Substitutions in a minibinder against a DUF4286 protein

The surface that this binder covers is mostly helical, with aromatic and aliphatic side chains lying among acidic and basic ones. It belongs to a DUF4286 domain-containing protein from Archangiaceae, and the 91-residue minibinder meets it mainly with its beta strands. All structures and binding effects described here are computed, and none has been measured.

Target sequence: MKTALYSVTIEVAPGSEEAWNRWHEDIHVPEVLRQPGFLRCRKWKDTAKAADGWVRYVCHFELTSLEAVEHYVASDAAKHLRAESDKHFGYVTRPSRAVLTEVASFG

Starting binder sequence: SKEKIPLVAYVAKEGEDAELYLNFYNPKSEIVDGPPFKAKSLEEIKKKIVEVVESRGFKVLEMKLEAIYDVVGADGKPGKLIFFKLIVEKQ

In silico complex, binder last:
């Protein structure tokens, strides 16, 4: 089966960007990557800000299959990981998520 | 000699009378939430970190306070994240 992408967009209040990035990169993303089916993550910073000045980051998590993404999203591990994010940064972050499969690639 | 392992510990504090939460990160082990604890100073926090690390069969070789950040959780209440970097050795 083809790999699949779990895309997480996080808007972060500018005053919390440093603390969130430190925790996100040192703790959260590595813990996510230890879950079954995860292959890698590329973290991107949008050069444009949201209308209210928050800073947008996009994490592209690649997993072994769409089924692996679906299993992760439904898992107790994912629930716990989302809860930890909310516990520390829920007031100053706005996450959104997409599950993506590749329909075409061009070289 | 024994393998030296880097470890990141973070402590989350919620509110003035809040319990503190100790969490660890190590690439070769999972992050494990510790039981809540109370501490009045960074020295008490450091002592607790050492106690937990040693209870898991490691010796603390180095510990450094890396950062303290003010945060705001989903309930809108202020809190802190305190980061420590350690070097530990499995016994």

Each variant is made from the best design so far, called the baseline, and compared with it. Substitutions are always in the binder.

The first variant changes V to G at position 71 and G to L at position 76. Binder V71, on strand 4, rests against target F89, while G76, on strand 5, only grazes target Y91. This binder is predicted to bind less avidly than the starting design, which remains the baseline. It cannot be placed reliably on the target. Losing the valine may cost both a nonpolar contact and strand stability, though the leucine could also contribute.

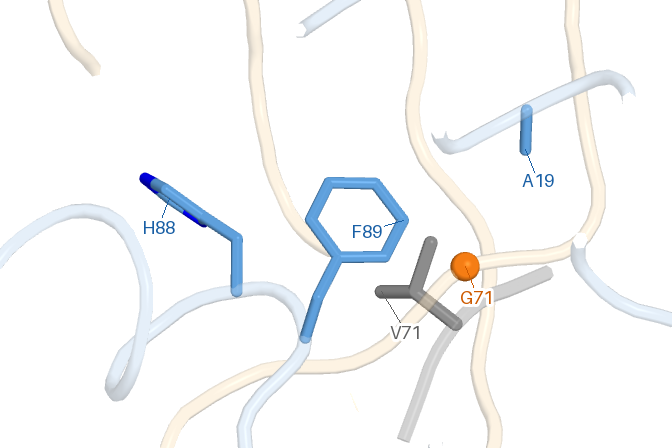
V to G at position 71 near target A19, H88 and F89, with the old side chain gray, the new one orange and target residues blue. In every panel, a dashed line is a polar contact in that particular model; the text goes by what most predictions agree on, which may be fewer bonds.

Next come E to I at position 30 and A to T at position 74. Binder E30 brushes target R34, and the loop residue A74 lies against target D86 and G90, sharing a backbone hydrogen bond with D86. Predicted binding holds, and the baseline is kept. I30 stays marginal, while T74 contacts target K87 and bonds to its backbone instead. One backbone bond may simply stand in for the other.

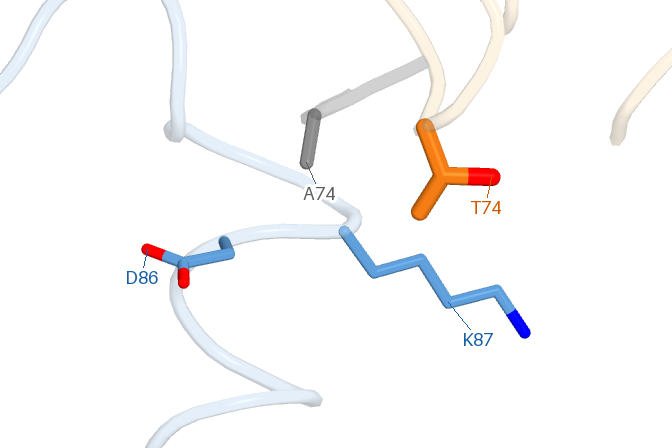
A to T at position 74 near target D86 and K87, with the old binder laid onto the new pose.

Two glycines are replaced together, G to Q at position 73 and G to Y at position 76. Binder G73 skims the target from D86 to Y91, and G76 lightly touches that same Y91. With these introduced, computed affinity falls, so neither is kept. The variant has no dependable bound arrangement, leaving no contacts to show which added side chain is responsible.

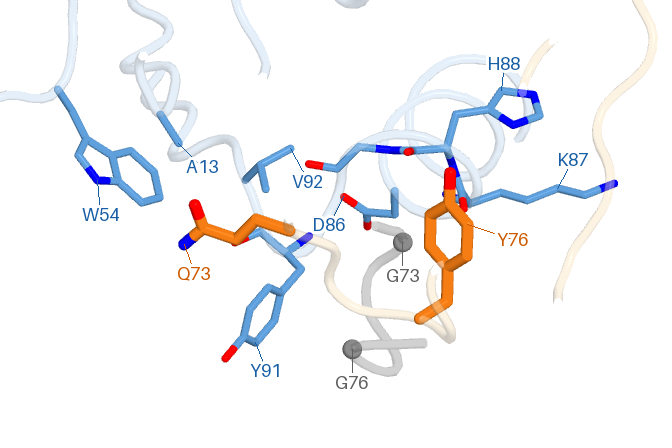
G to Q at position 73 and G to Y at position 76, laid onto the earlier pose near target K87, H88, F89 and Y91.

Another variant makes I to R at position 31 and Y to R at position 69. Binder I31 sits against target I27, and binder Y69 covers target E18, A19 and R22. Recognition of the target is expected to deteriorate, and the baseline stands. Where this binder would sit is uncertain. Both substitutions put charge where a largely nonpolar side chain was packed, so either could plausibly account for the loss.

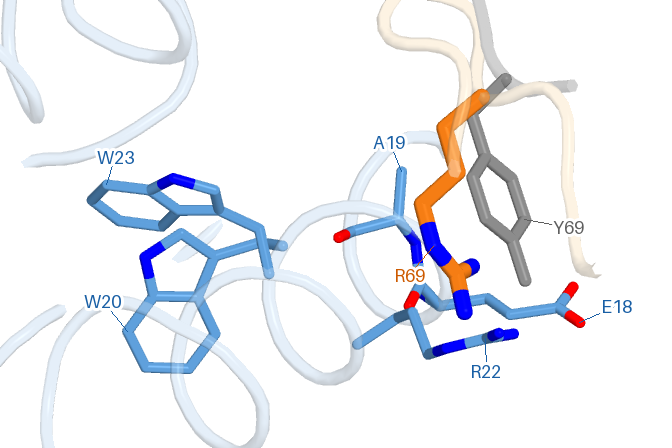
Y to R at position 69, laid onto the earlier pose near target E18, A19, R22 and W23.

The following pair is D to R at position 33 and G to F at position 73. Binder D33, on strand 3, holds its negative charge near target E84, while G73 makes only glancing contacts. The variant outperforms the baseline in predicted binding, and both substitutions are carried forward. R33 forms a salt bridge with target E31 and both packs against and hydrogen-bonds to target H80. F73 lies on target H88.

The surroundings shift too. Binder V8 meets target D26, binder Y21 hydrogen-bonds to target E84, binder V71 leaves target F89, and the backbone bond of A74 moves to target K87. Relief of charge repulsion and added aromatic packing are both reasonable explanations, and this variant cannot separate them.

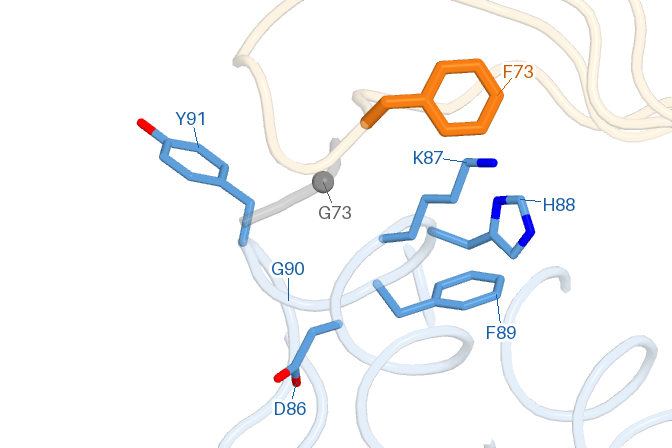
G to F at position 73 beside the target stretch from D86 to Y91.

On this baseline, Y to W at position 10 is combined with F to D at position 83. Binder Y10, on strand 1, contacts target W23, I27 and H88, and binder F83, on strand 5, lies against target R22 and W23. The binder is predicted to bind far less avidly, and the pair is dropped. No trustworthy complex emerges. Burying a carboxylate beside target W23 would probably be costly, and the larger ring at position 10 may also fit poorly.

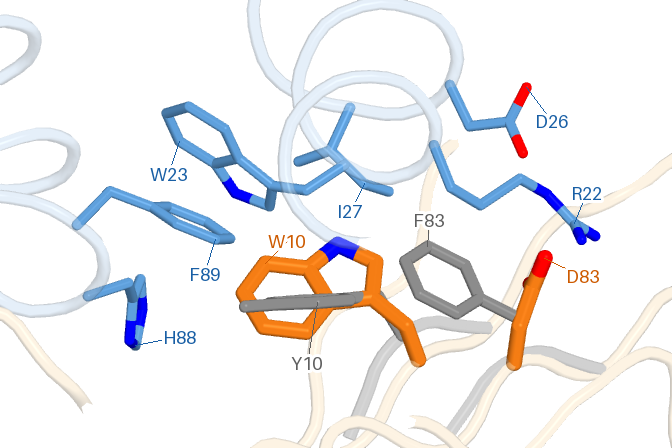
Y to W at position 10 and F to D at position 83, laid onto the earlier pose near target R22, W23, I27 and H88.

E to I at position 66 comes with A to Y at position 74. Binder E66, on strand 4, scarcely reaches target R22, while A74 nestles against target K87 and bonds to its backbone. Modelled binding worsens greatly, leaving the baseline in place. The new contacts cannot be established. Since threonine is tolerated at position 74 in an earlier variant, tyrosine may be too bulky for the loop, but removing the acid near target R22 could matter too.

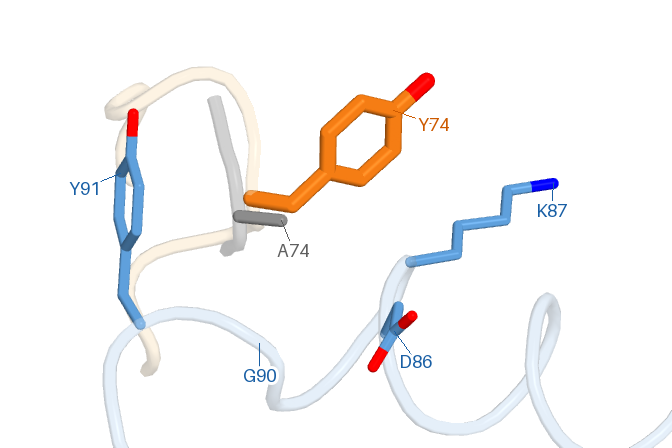
A to Y at position 74 near target D86, K87, G90 and Y91.

A single substitution follows, E to W at position 19 on strand 2, where the glutamate forms a salt bridge with target K87. With tryptophan introduced, predicted affinity falls sharply, and E19 is retained. W19 hardly contacts that lysine. The likely trouble is a large nonpolar ring that gives up a charge pair and finds almost nothing to pack against in return.

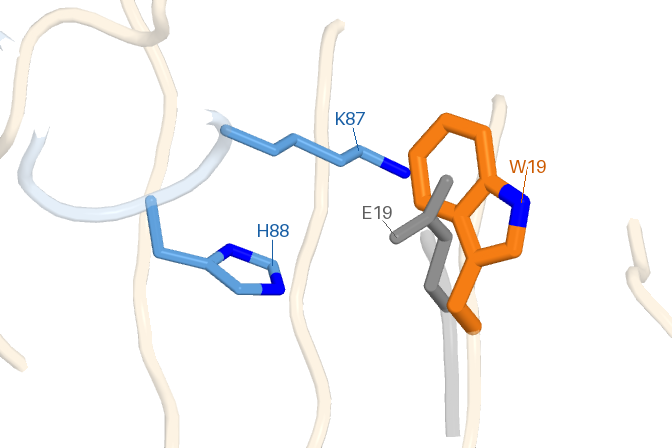
E to W at position 19 near target K87 and H88.

The next variant carries E to P at position 66 and F to I at position 83. Binder E66 lies at the fringe of target R22, and F83 spans target R22 and W23. Recognition is expected to deteriorate badly, so the baseline stays. P66 has no consistent partner, I83 keeps only the R22 contact, and binder K85 now sits near that like-charged arginine. Lost packing, repulsion and a proline interrupting the strand's hydrogen bonding may all contribute.

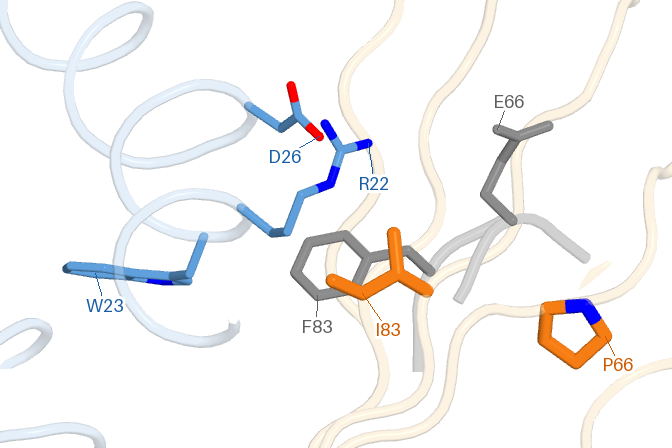
F to I at position 83 and E to P at position 66 near target R22, W23 and D26.

Y to F at position 25 is paired with I to R at position 31. In the current baseline, binder Y25 hydrogen-bonds to both the side chain and backbone of target D26, and binder I31 leans on target E31. The variant is computed to underperform by a wide margin and is set aside. Its position on the target is unresolved. Phenylalanine lacks the hydroxyl for those bonds, and arginine at position 31 again accompanies a loss, but neither effect is isolated.

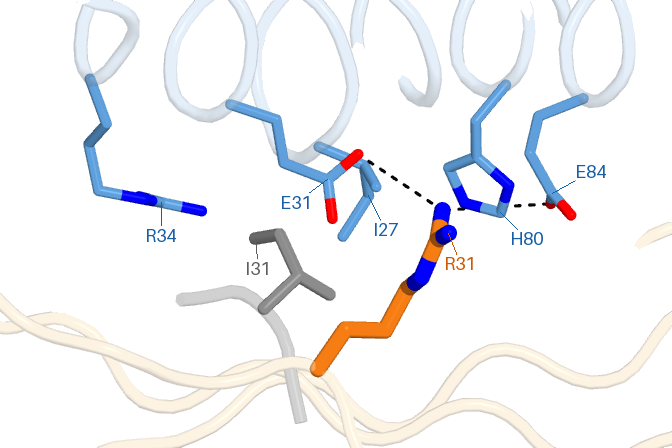
I to R at position 31 among target I27, E31, R34, H80 and E84.

F to V at position 83 is then made alone, replacing the ring that lies on target R22 and W23. This binder is predicted to bind less avidly than the baseline, so F83 stays. V83 only grazes target R22. Farther off, binder V8 loses target D26 and binder R33 loses target H80, although binder I31 gains target I27. Valine seems too short to fill this site, which agrees with the losses in the isoleucine and aspartate variants.

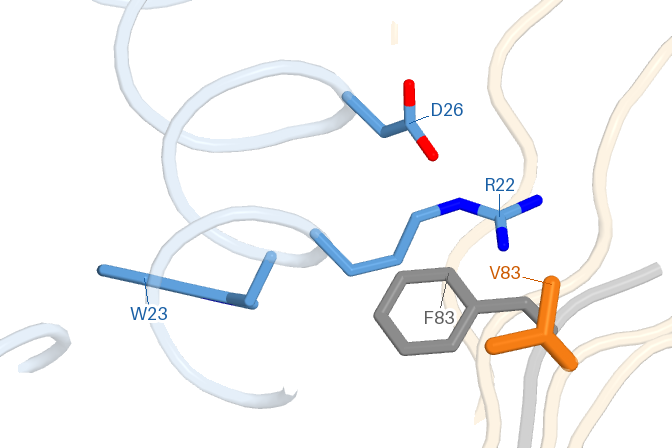
F to V at position 83 near target R22, W23 and D26.

E to D at position 66 shortens an acid that makes only slight contact with target R22. Predicted binding improves, and this variant becomes the baseline. D66 forms a salt bridge with the arginine. Because the charge is unchanged, geometry is the likely reason: the shorter side chain may present its carboxylate at a better angle, with less flexibility to give up on binding.

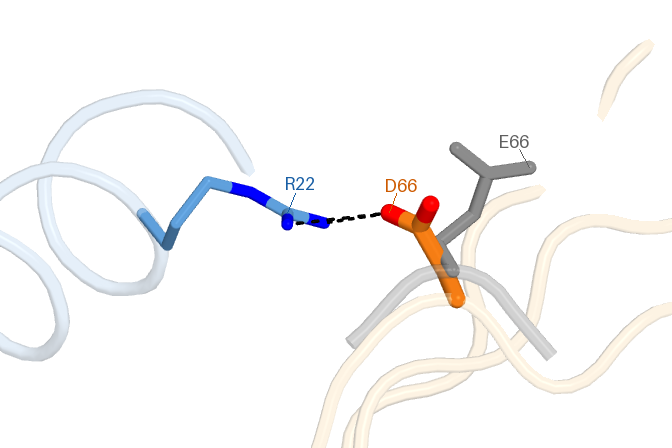
E to D at position 66 beside target R22.

L to V at position 7 is tried with Y to K at position 25. Binder L7 has no lasting contact with the target, while Y25, on strand 2, hydrogen-bonds to target D26. With both introduced, computed affinity rises, and both join the baseline. K25 makes a salt bridge with target D26, and binder S29 settles against target P30. The charge pair is a plausible cause, although V7, still without a steady partner, could act through the binder's fold.

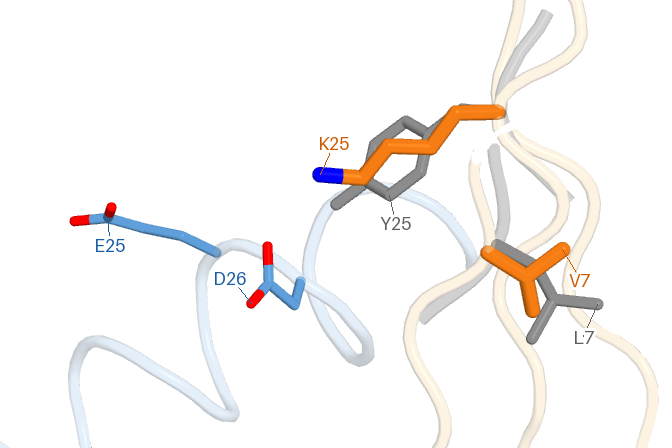
Y to K at position 25 and L to V at position 7, with target E25 and D26.

A to T at position 12 accompanies E to N at position 19. Binder A12 just reaches target H88, and E19 pairs with target K87 while lying near the like charge of target E84. Recognition is expected to continue about the same, and the baseline is unchanged. T12 brushes target H88, and N19 brushes target K87. Losing a repulsion may offset losing the salt bridge, which suggests that tryptophan's penalty here involves more than the missing charge.

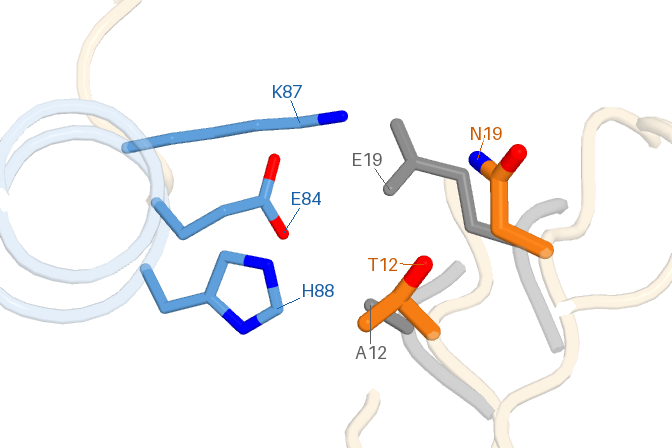
E to N at position 19 and A to T at position 12 near target E84, K87 and H88.

Y to M at position 10 is joined by K to R at position 28. Binder Y10 packs against target W23, I27 and H88 and hydrogen-bonds to the histidine, while K28, in a loop, has no regular target contact. The variant is predicted to outperform the baseline and replaces it. M10 keeps target W23 and I27, and binder R28 approaches the like charge of target R34. Binder R33 gains a salt bridge with target E84, while K25 loses its bridge to target D26. These mixed changes do not clearly explain the gain, though flexible methionine may let the surfaces settle differently.

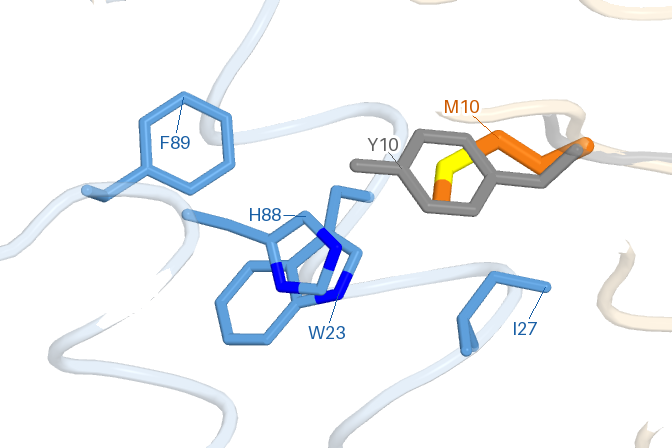
Y to M at position 10 near target W23, I27, H88 and F89.

M to H at position 10 is combined with A to K at position 74. Binder M10 rests on target W23 and I27, and A74 touches target K87 and bonds to its backbone. Modelled binding worsens greatly, and neither substitution is kept. Yet those contacts persist, and K74 adds packing and a salt bridge with target D86, while binder E19 comes near the like charge of target E84. The contacts explain little of so large a loss. One possibility is the cost of burying polar histidine against a nonpolar patch.

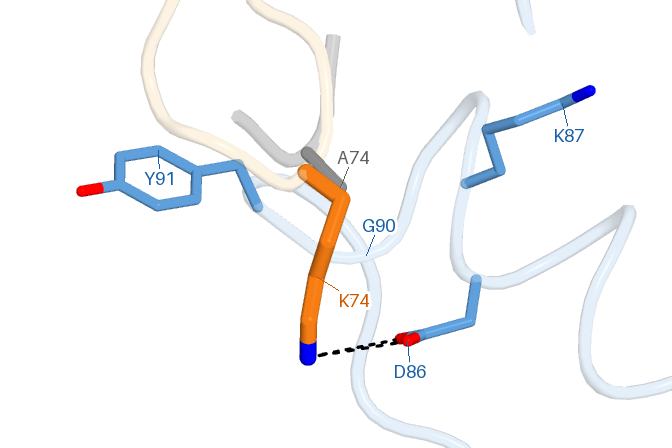
A to K at position 74 near target D86, K87, G90 and Y91.

The best design overall therefore carries V7, M10, K25, R28, R33, D66 and F73, and its predicted binding is far better than that of the starting design.

Final binder sequence: SKEKIPVVAMVAKEGEDAELYLNFKNPRSEIVRGPPFKAKSLEEIKKKIVEVVESRGFKVLEMKLDAIYDVVFADGKPGKLIFFKLIVEKQ

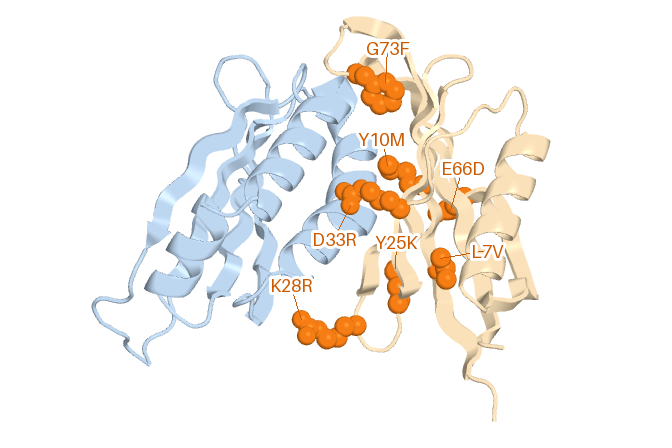
The whole final complex, with the target pale blue, the binder pale orange and side chains that differ from the start as orange spheres.

For this target, the predictions favor nonpolar packing supported by well-placed charges. Binder position 83 does best with phenylalanine against target R22 and W23. Position 10 suits methionine against target W23 and I27, with tyrosine also workable. Binder I31 covers target I27, P30 and E31, binder Y69 covers target E18, A19 and R22, and binder Y21 and F73 meet target H88. Among the charges, the favored arrangement is aspartate at position 66 facing target R22 and arginine at position 33 between target E31 and E84. The evidence is most direct for F83 and D66, whose positions are tested singly.

The predictions argue against shrinking position 83 or putting tryptophan at position 19. Less certainly, because the substitutions come in pairs, they disfavor arginine at positions 31 and 69, histidine or tryptophan at position 10, proline or isoleucine at position 66, and large side chains at positions 74 and 76. At position 74, a small residue is enough to make the backbone hydrogen bond with target K87.